Reshaping a nanobody against an archaeal SCP2 domain

The target is an SCP2 domain-containing protein from a Thermoplasmata archaeon, and the sequence used here may be just one domain of it. The site is a mostly helical patch near the C-terminus, where hydrophobic side chains mingle with lysines and arginines.

The target sequence is: MTVEEELALLVDRFNRRAETNPAVSDELSDLERTIRLRLTDEGTYAVDLRGGRLGGLRTSATGPADITITTDVATFHGLVRKDLGPMKAIFSQKLKIEGSLDDKLLFRRLL

The starting binder, a 113-residue nanobody, is: EVQLVESGGGVVQPGGSLRLSCVASRITYGIDYMAWYRQTPGNQRDWLATINRDDSTDYADSVKGRFTVSRDNAKNTVYLQMNSLRPEDTALYYCRDAFIDYWGQGTLVTVSS

In silico complex, binder last:
Amino acid sequence: MTVEEELALLVDRFNRRAETNPAVSDELSDLERTIRLRLTDEGTYAVDLRGGRLGGLRTSATGPADITITTDVATFHGLVRKDLGPMKAIFSQKLKIEGSLDDKLLFRRLL
Amino acid sequence: EVQLVESGGGVVQPGGSLRLSCVASRITYGIDYMAWYRQTPGNQRDWLATINRDDSTDYADSVKGRFTVSRDNAKNTVYLQMNSLRPEDTALYYCRDAFIDYWGQGTLVTVSS
């Protein structure tokens, strides 16, 4: 699978979780955020959080973002396949999250 | 502001056991993603163990089977149970939240005869 296809899969996983757990999606419904994924050995992608859902997946994302996640392709593949836990990736510095404290705590809810 | 306070360190003989505590104060969002690290003089902090929101855990190879991380949400406390201690486990021990850029004072563990 390409990175774009894998990212779309993650977006679908989140949106299905939000459908089955409306209390969580209701907490997010008034928020609008842009989340950027930067792969150091490929390129940059973005998605938008709006109305408790993720969407607007795009490539070559050079615009502003509220949260930037930086990793590499190998780590990203591991996260998508669930061979690597996201917290292990963060604590071992294979995945970096940048943004305001409030926006990082928002991202924490998305996990 | 968030504070993390490590405690429970001390002097213990090789093969002994010790339980460390990490009390989180002023965390309104819970202690969902916490980790333990240790540091010896002149070295970087080494990751040891992680506990997640769903209670799943992960460990560095050097401590797997000897150390156990656990959590008490009612007390806002994370624990590190350390068994079969070795002299190389002598270090300053820290806890950390995944999303907060904060290091406490740590708690010193000394393993010696």

Residues are numbered sequentially along each chain, without an antibody numbering scheme. All structures and binding changes here are computed rather than measured. Each trial makes one or two swaps in the working design, the best one so far, and is judged against it.

The first trial is D32Q+R53W. The binder's D32, in CDR1, forms a salt bridge with the target's R108, while its R53, in CDR2, only grazes the target's R108 and R109. This variant is predicted to be a far weaker binder than the working design. The model cannot place it reliably, so its contacts are unknown. Losing the bridge could hurt, but so could the bulky tryptophan.

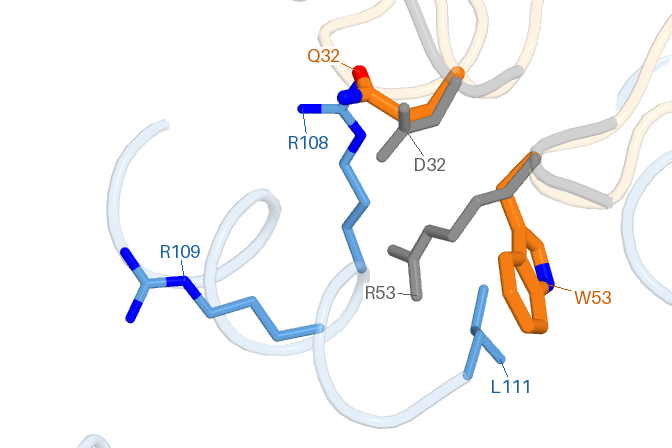
D32Q+R53W laid onto the earlier pose near target R108, R109 and L111, with old side chains gray, new ones orange and target residues blue. The close-ups each come from a single predicted structure, whose polar contacts are dashed; only those that persist from model to model count as bonds in the text.

Next, R53L changes that lightly touching arginine alone. Bearing this swap, the binder is predicted to hold the target much less strongly. No dependable pose emerges, and the arginine's faint contacts do not explain so large a drop.

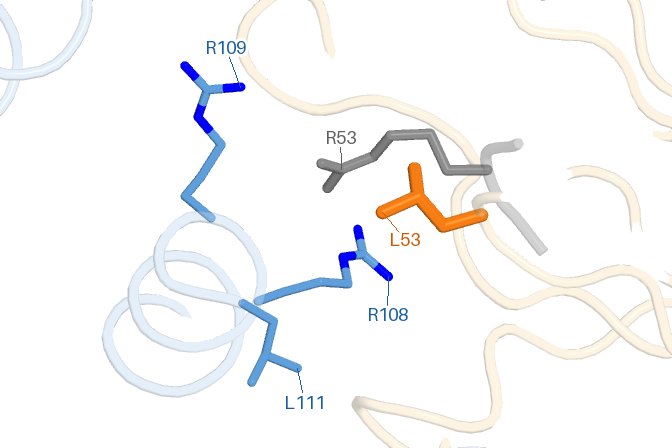
R53L beside target R108, R109 and L111.

R53Y+D58N puts tyrosine at the same spot and neutralizes a CDR2 aspartate that has no steady contact with the target. The prediction is that the pair greatly weakens binding. The pose is again uncertain, and the two effects cannot be separated.

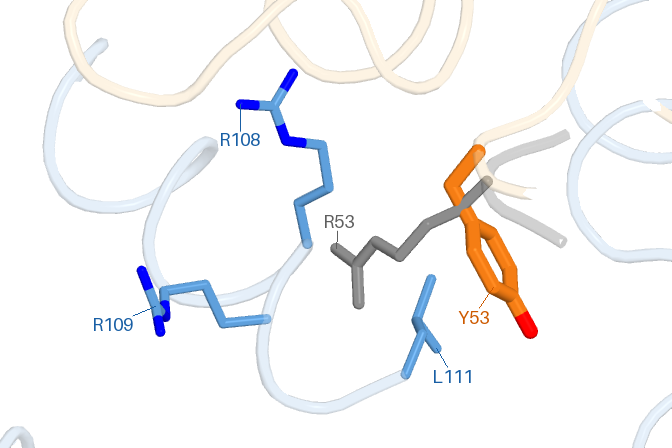
R53Y beside target R108, R109 and L111.

D32W+F99E changes both the salt-bridging aspartate and the binder's F99, a CDR3 ring nestled among the target's M87, I90, I97, R108 and L111. In the model, this combination makes binding much worse, with no credible pose. Charge probably sits badly among those greasy side chains, though the bridge is also gone.

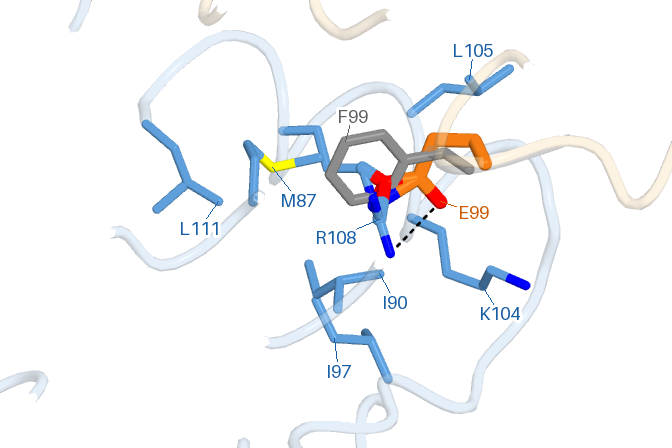
F99E among target M87, I90, I97, R108 and L111.

D58P+F99R pairs proline at the non-contacting aspartate with arginine in place of that same ring. The computed verdict is a badly impaired binder, whose position is unresolved. Arginine would bring positive charge into a hydrophobic pocket beside the target's R108, and proline may separately strain the backbone.

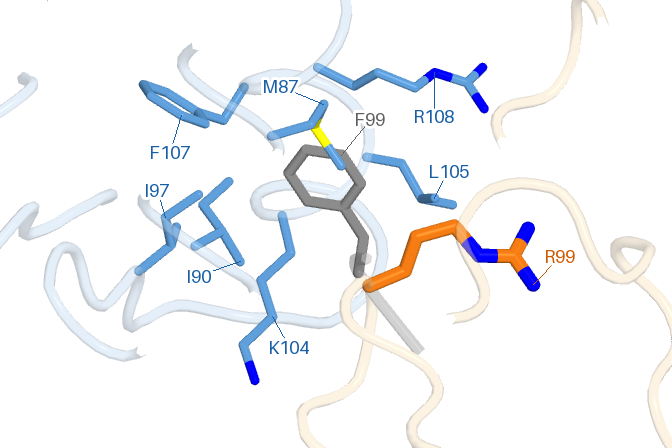
F99R among target M87, I90, I97, F107 and R108.

R53H returns to the arginine at the fringe of the target's R108 and R109. This sequence is expected to bind more loosely. The drop is less severe than with leucine, but without a trustworthy pose the reason stays open.

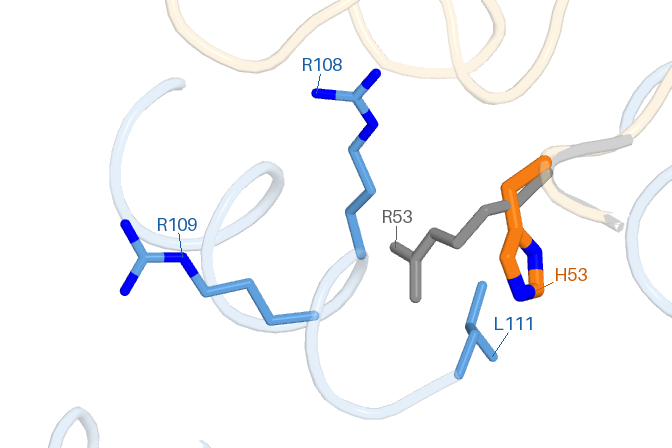
R53H laid onto the earlier pose near target R108, R109 and L111.

G30P+A35K alters two CDR1 residues. The glycine's backbone hydrogen bonds to the target's R108, and the alanine lies against the target's F91. The variant is predicted to be far weaker than the working design and finds no convincing fit. Proline restricts the backbone and lacks an amide hydrogen, while lysine may be too long and polar for the alanine's space.

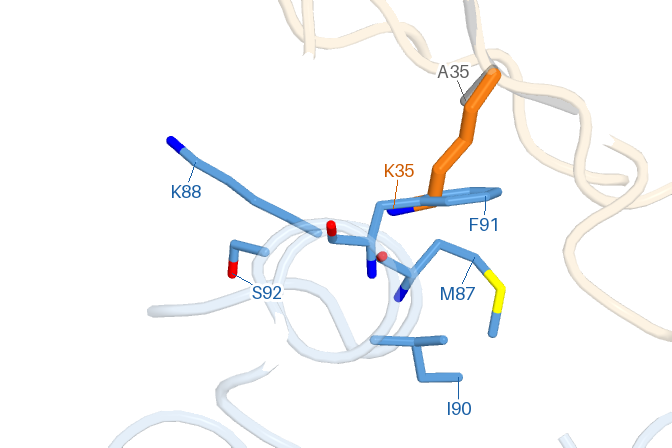
A35K laid onto the earlier pose near target M87, K88, I90 and F91.

I31V+F99K trims a CDR1 isoleucine that brushes the target's R108 and replaces the ring in the hydrophobic pocket with lysine. With these swaps, the binder is expected to bind much less strongly. Its pose is unreliable. Burying a charge seems the likelier culprit, although neither swap is tested alone.

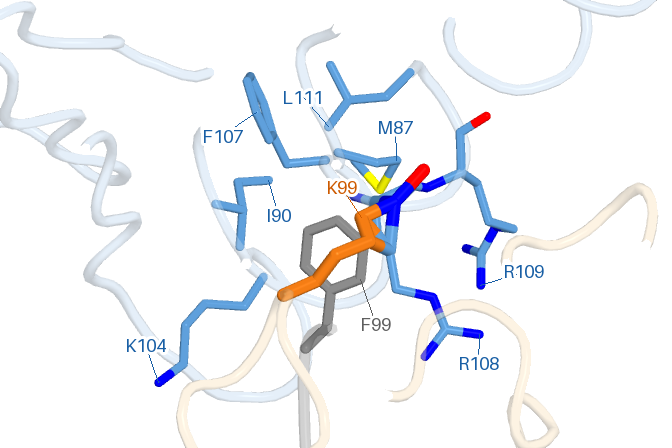
F99K among target M87, I90, F107, R108 and L111.

I100L moves a branch in a CDR3 side chain that rests against the target's L101. The prediction is that it leaves binding about unchanged. Leucine makes only slight contact with L101, but the binder's Y33 gains contact with the target's F91, and the binder's D101 forms a salt bridge with the target's K104. Those changes may cancel out, and the swap is not kept.

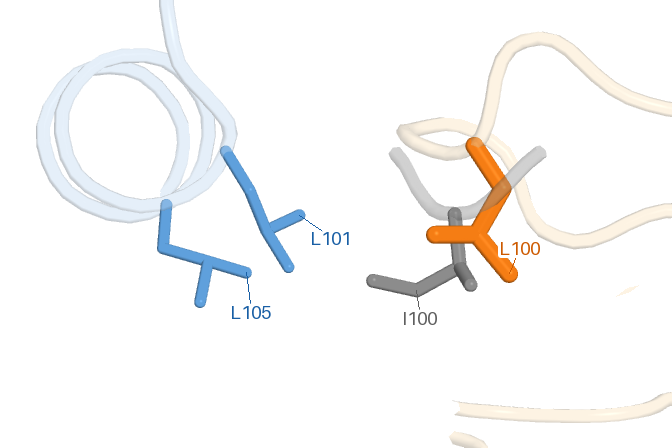
I100L beside target L101 and L105.

R53P puts a rigid residue where the CDR2 arginine skims the target's R108 and R109. In the model, it worsens binding and leaves the pose in doubt. Proline could distort the loop, but leucine and histidine also lose ground here, so rigidity is unlikely to be the whole story.

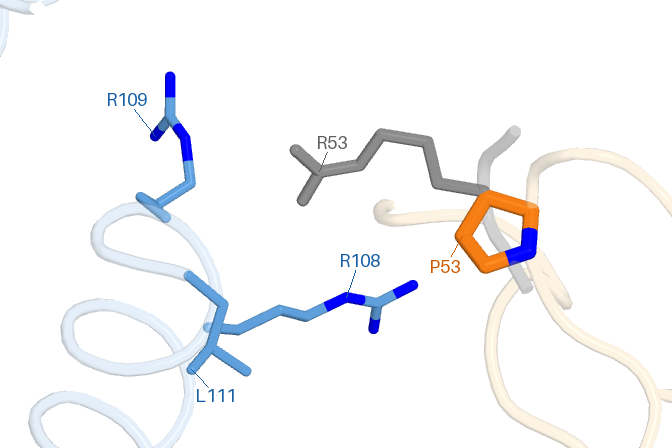
R53P beside target R108, R109 and L111.

Y29P+N52R replaces a CDR1 tyrosine that leans on the target's L105 and R108, with a backbone hydrogen bond to the latter, and a CDR2 asparagine that just reaches the target's M87. The computed verdict is a severely impaired binder, with no settled placement. A stiffened loop or added positive charge near a basic site could each be responsible.

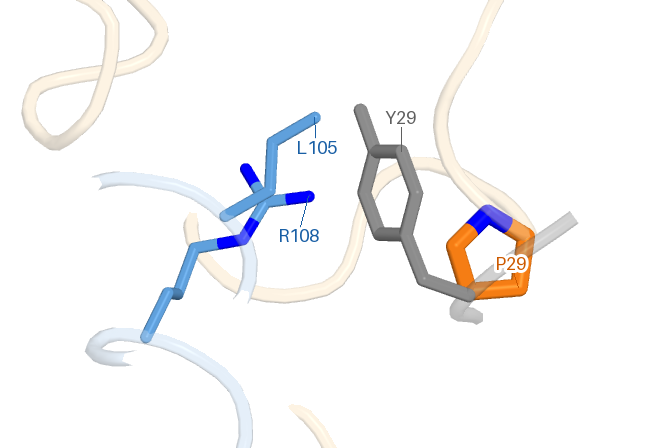
Y29P beside target L105 and R108.

N52I+F99Y makes that asparagine near the target's M87 hydrophobic and adds a hydroxyl to the ring in the pocket. This sequence is predicted to bind far more loosely, and cannot be positioned with confidence. The pocket may not accept even one polar group, but the isoleucine could equally be at fault.

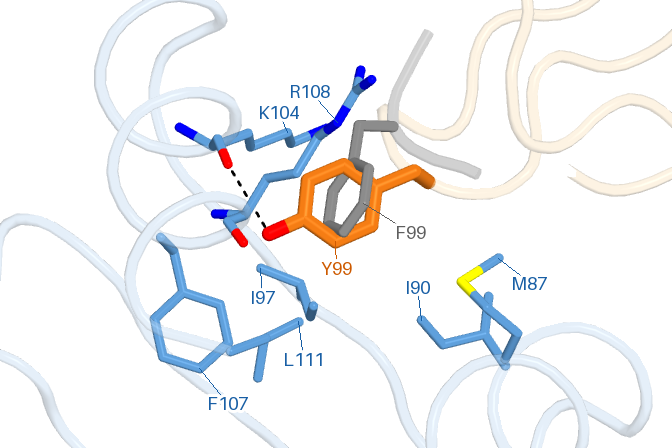
F99Y among target M87, I90, I97, F107, R108 and L111.

Y33Q removes a CDR1 ring that lies against the target's M87 and R108. The variant is predicted to be a much weaker binder than the working design. There is no reliable pose to inspect, but this swap stands alone. An aromatic face suits both methionine and arginine, and glutamine probably cannot replace it.

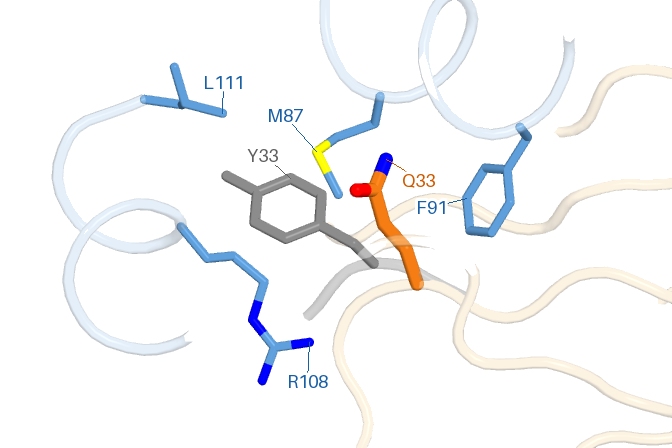
Y33Q near target M87, F91, R108 and L111.

T50N changes a CDR2 threonine that touches the target's F91. Carrying it, the binder is predicted to bind more strongly, and this becomes the working design. Asparagine touches the same ring, so the contacts do not explain the gain.

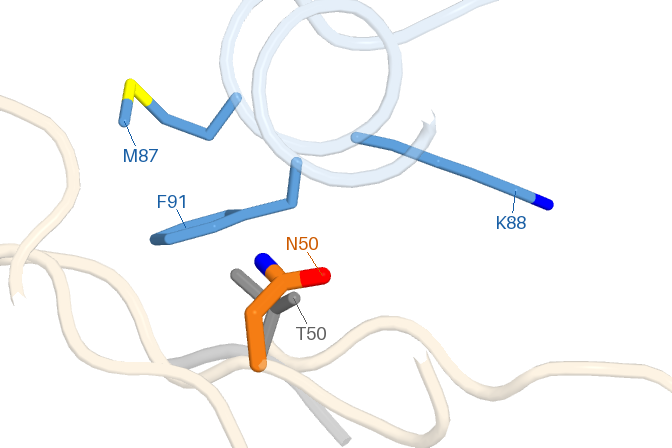
T50N beside target M87, K88 and F91.

Y29D+R53D introduces two acids. In the working design, the binder's Y29 contacts the target's L105 and hydrogen bonds through its backbone to R108, while the binder's R53 sits close to the like charge of R108. The prediction is that the pair strengthens binding, and both swaps are carried forward.

The pose shifts. The binder's D29 now forms a salt bridge with the target's R108, as does its D97. Its D53 settles against the target's G85, P86 and M87, hydrogen bonding to the M87 backbone, and its N50 and N52 gain contacts with the target's M87 and K88, respectively. In exchange, the binder's D32 lets go of R108, and its Y37 loses a hydrogen bond to the target's F91 backbone. Better charge matching is a plausible reason for the gain, but neither swap can claim it alone.

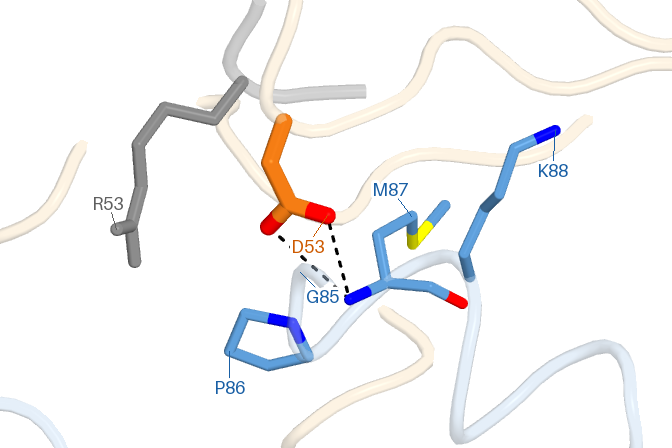
R53D near target G85, P86, M87 and K88, with the old binder laid onto the new pose.

D97S takes away the CDR3 aspartate that bridges to the target's R108. In the model, this makes binding much worse. Serine merely grazes the target's F91, and the pose moves again. The binder's Y37 regains its hydrogen bond and its W47 meets the target's K88, while its N50, N52 and D53 each lose a contact, with N52 moving to the target's M87. The bridge seems to anchor the working design's arrangement.

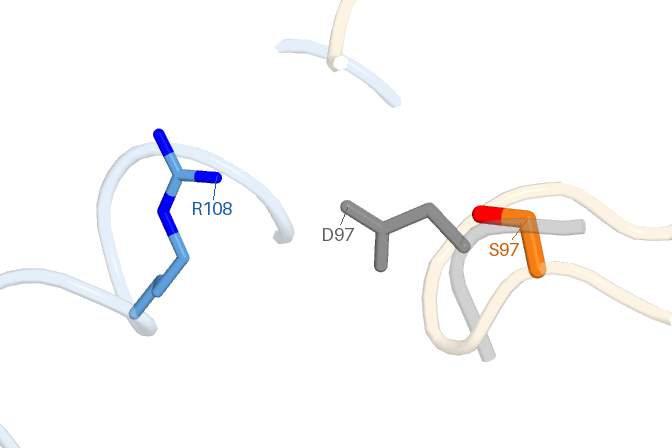
D97S with target R108.

D53A shortens the binder's aspartate that sits against the target's G85, P86 and M87 and hydrogen bonds to the M87 backbone. The computed verdict is an impaired binder. Alanine makes no steady contact, and the binder's N52 loses touch with the target's K88. This suggests that the aspartate contributes something of its own, beyond removing the original arginine's charge.

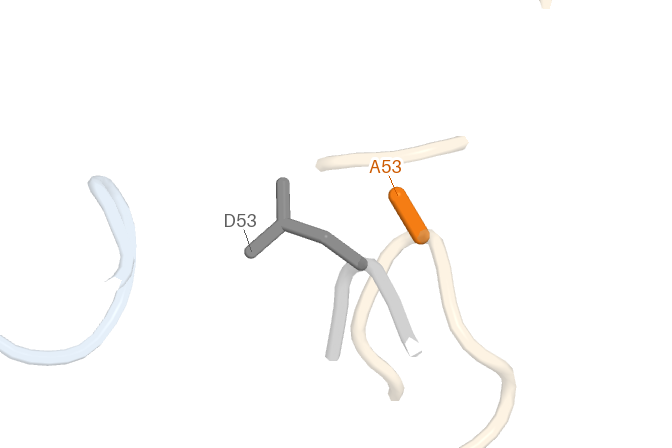
D53A with the old binder laid onto the new pose and no target residue close enough to be drawn.

I51F enlarges a CDR2 isoleucine that only brushes the target's M87. This sequence is predicted to bind more tightly and becomes the working design. The new ring touches the target's M87 and F91 only lightly. The binder's D32 and Y33 gain contacts with the target's M87 and I90, respectively, while its W47, N50 and N52 lose theirs with F91, M87 and K88. The benefit may be indirect, through reseating the neighboring residues.

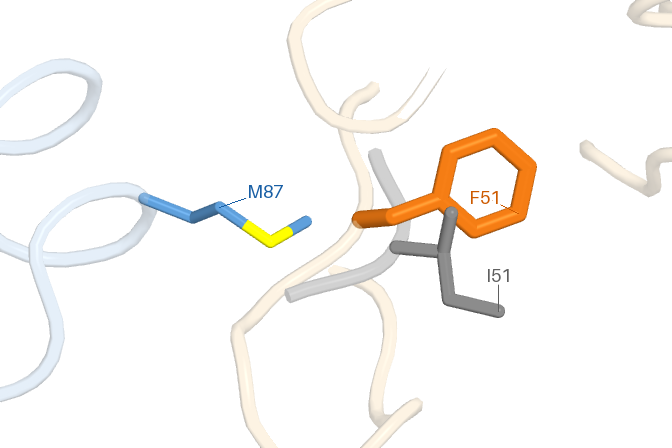
I51F beside target M87.

The best design overall carries Y29D+T50N+I51F+R53D. It has a confidently modelled interface and is predicted to bind far better than the start.

Its sequence is: EVQLVESGGGVVQPGGSLRLSCVASRITDGIDYMAWYRQTPGNQRDWLANFNDDDSTDYADSVKGRFTVSRDNAKNTVYLQMNSLRPEDTALYYCRDAFIDYWGQGTLVTVSS

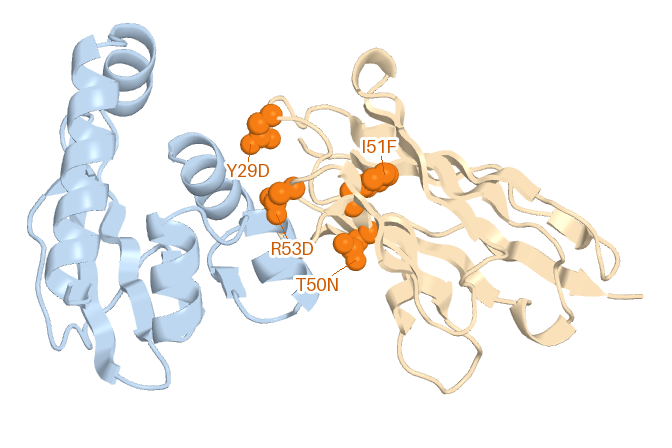
The final complex, with the target pale blue, the binder pale orange and side chains that differ from the start as orange spheres.

The predictions favor a binder that covers this target's hydrophobic patch and meets its basic residues with acids. At the center, the binder's F99 fits among the target's I90, I97, F107, R108 and L111, and its Y33 covers M87, I90 and R108. The binder's small A35 and A98, along with N50, lie against the target's F91, with F51 favored over isoleucine nearby. Its I100 meets the target's L101, K104 and L105, and leucine served about as well there in the starting design.

Around that core, the model favors aspartates at binder positions 29 and 97 to bridge to the target's R108, and at 53 to hydrogen bond with the backbone of the target's M87 and K88. The binder's D58 also ends up paired with K88. The evidence is most direct for Y33, D53 and D97, where single swaps lower predicted binding, so avoid losing that ring or those acids. Charged or polar replacements for F99 and prolines in CDR1 also look unfavorable, though they were only tried alongside other swaps.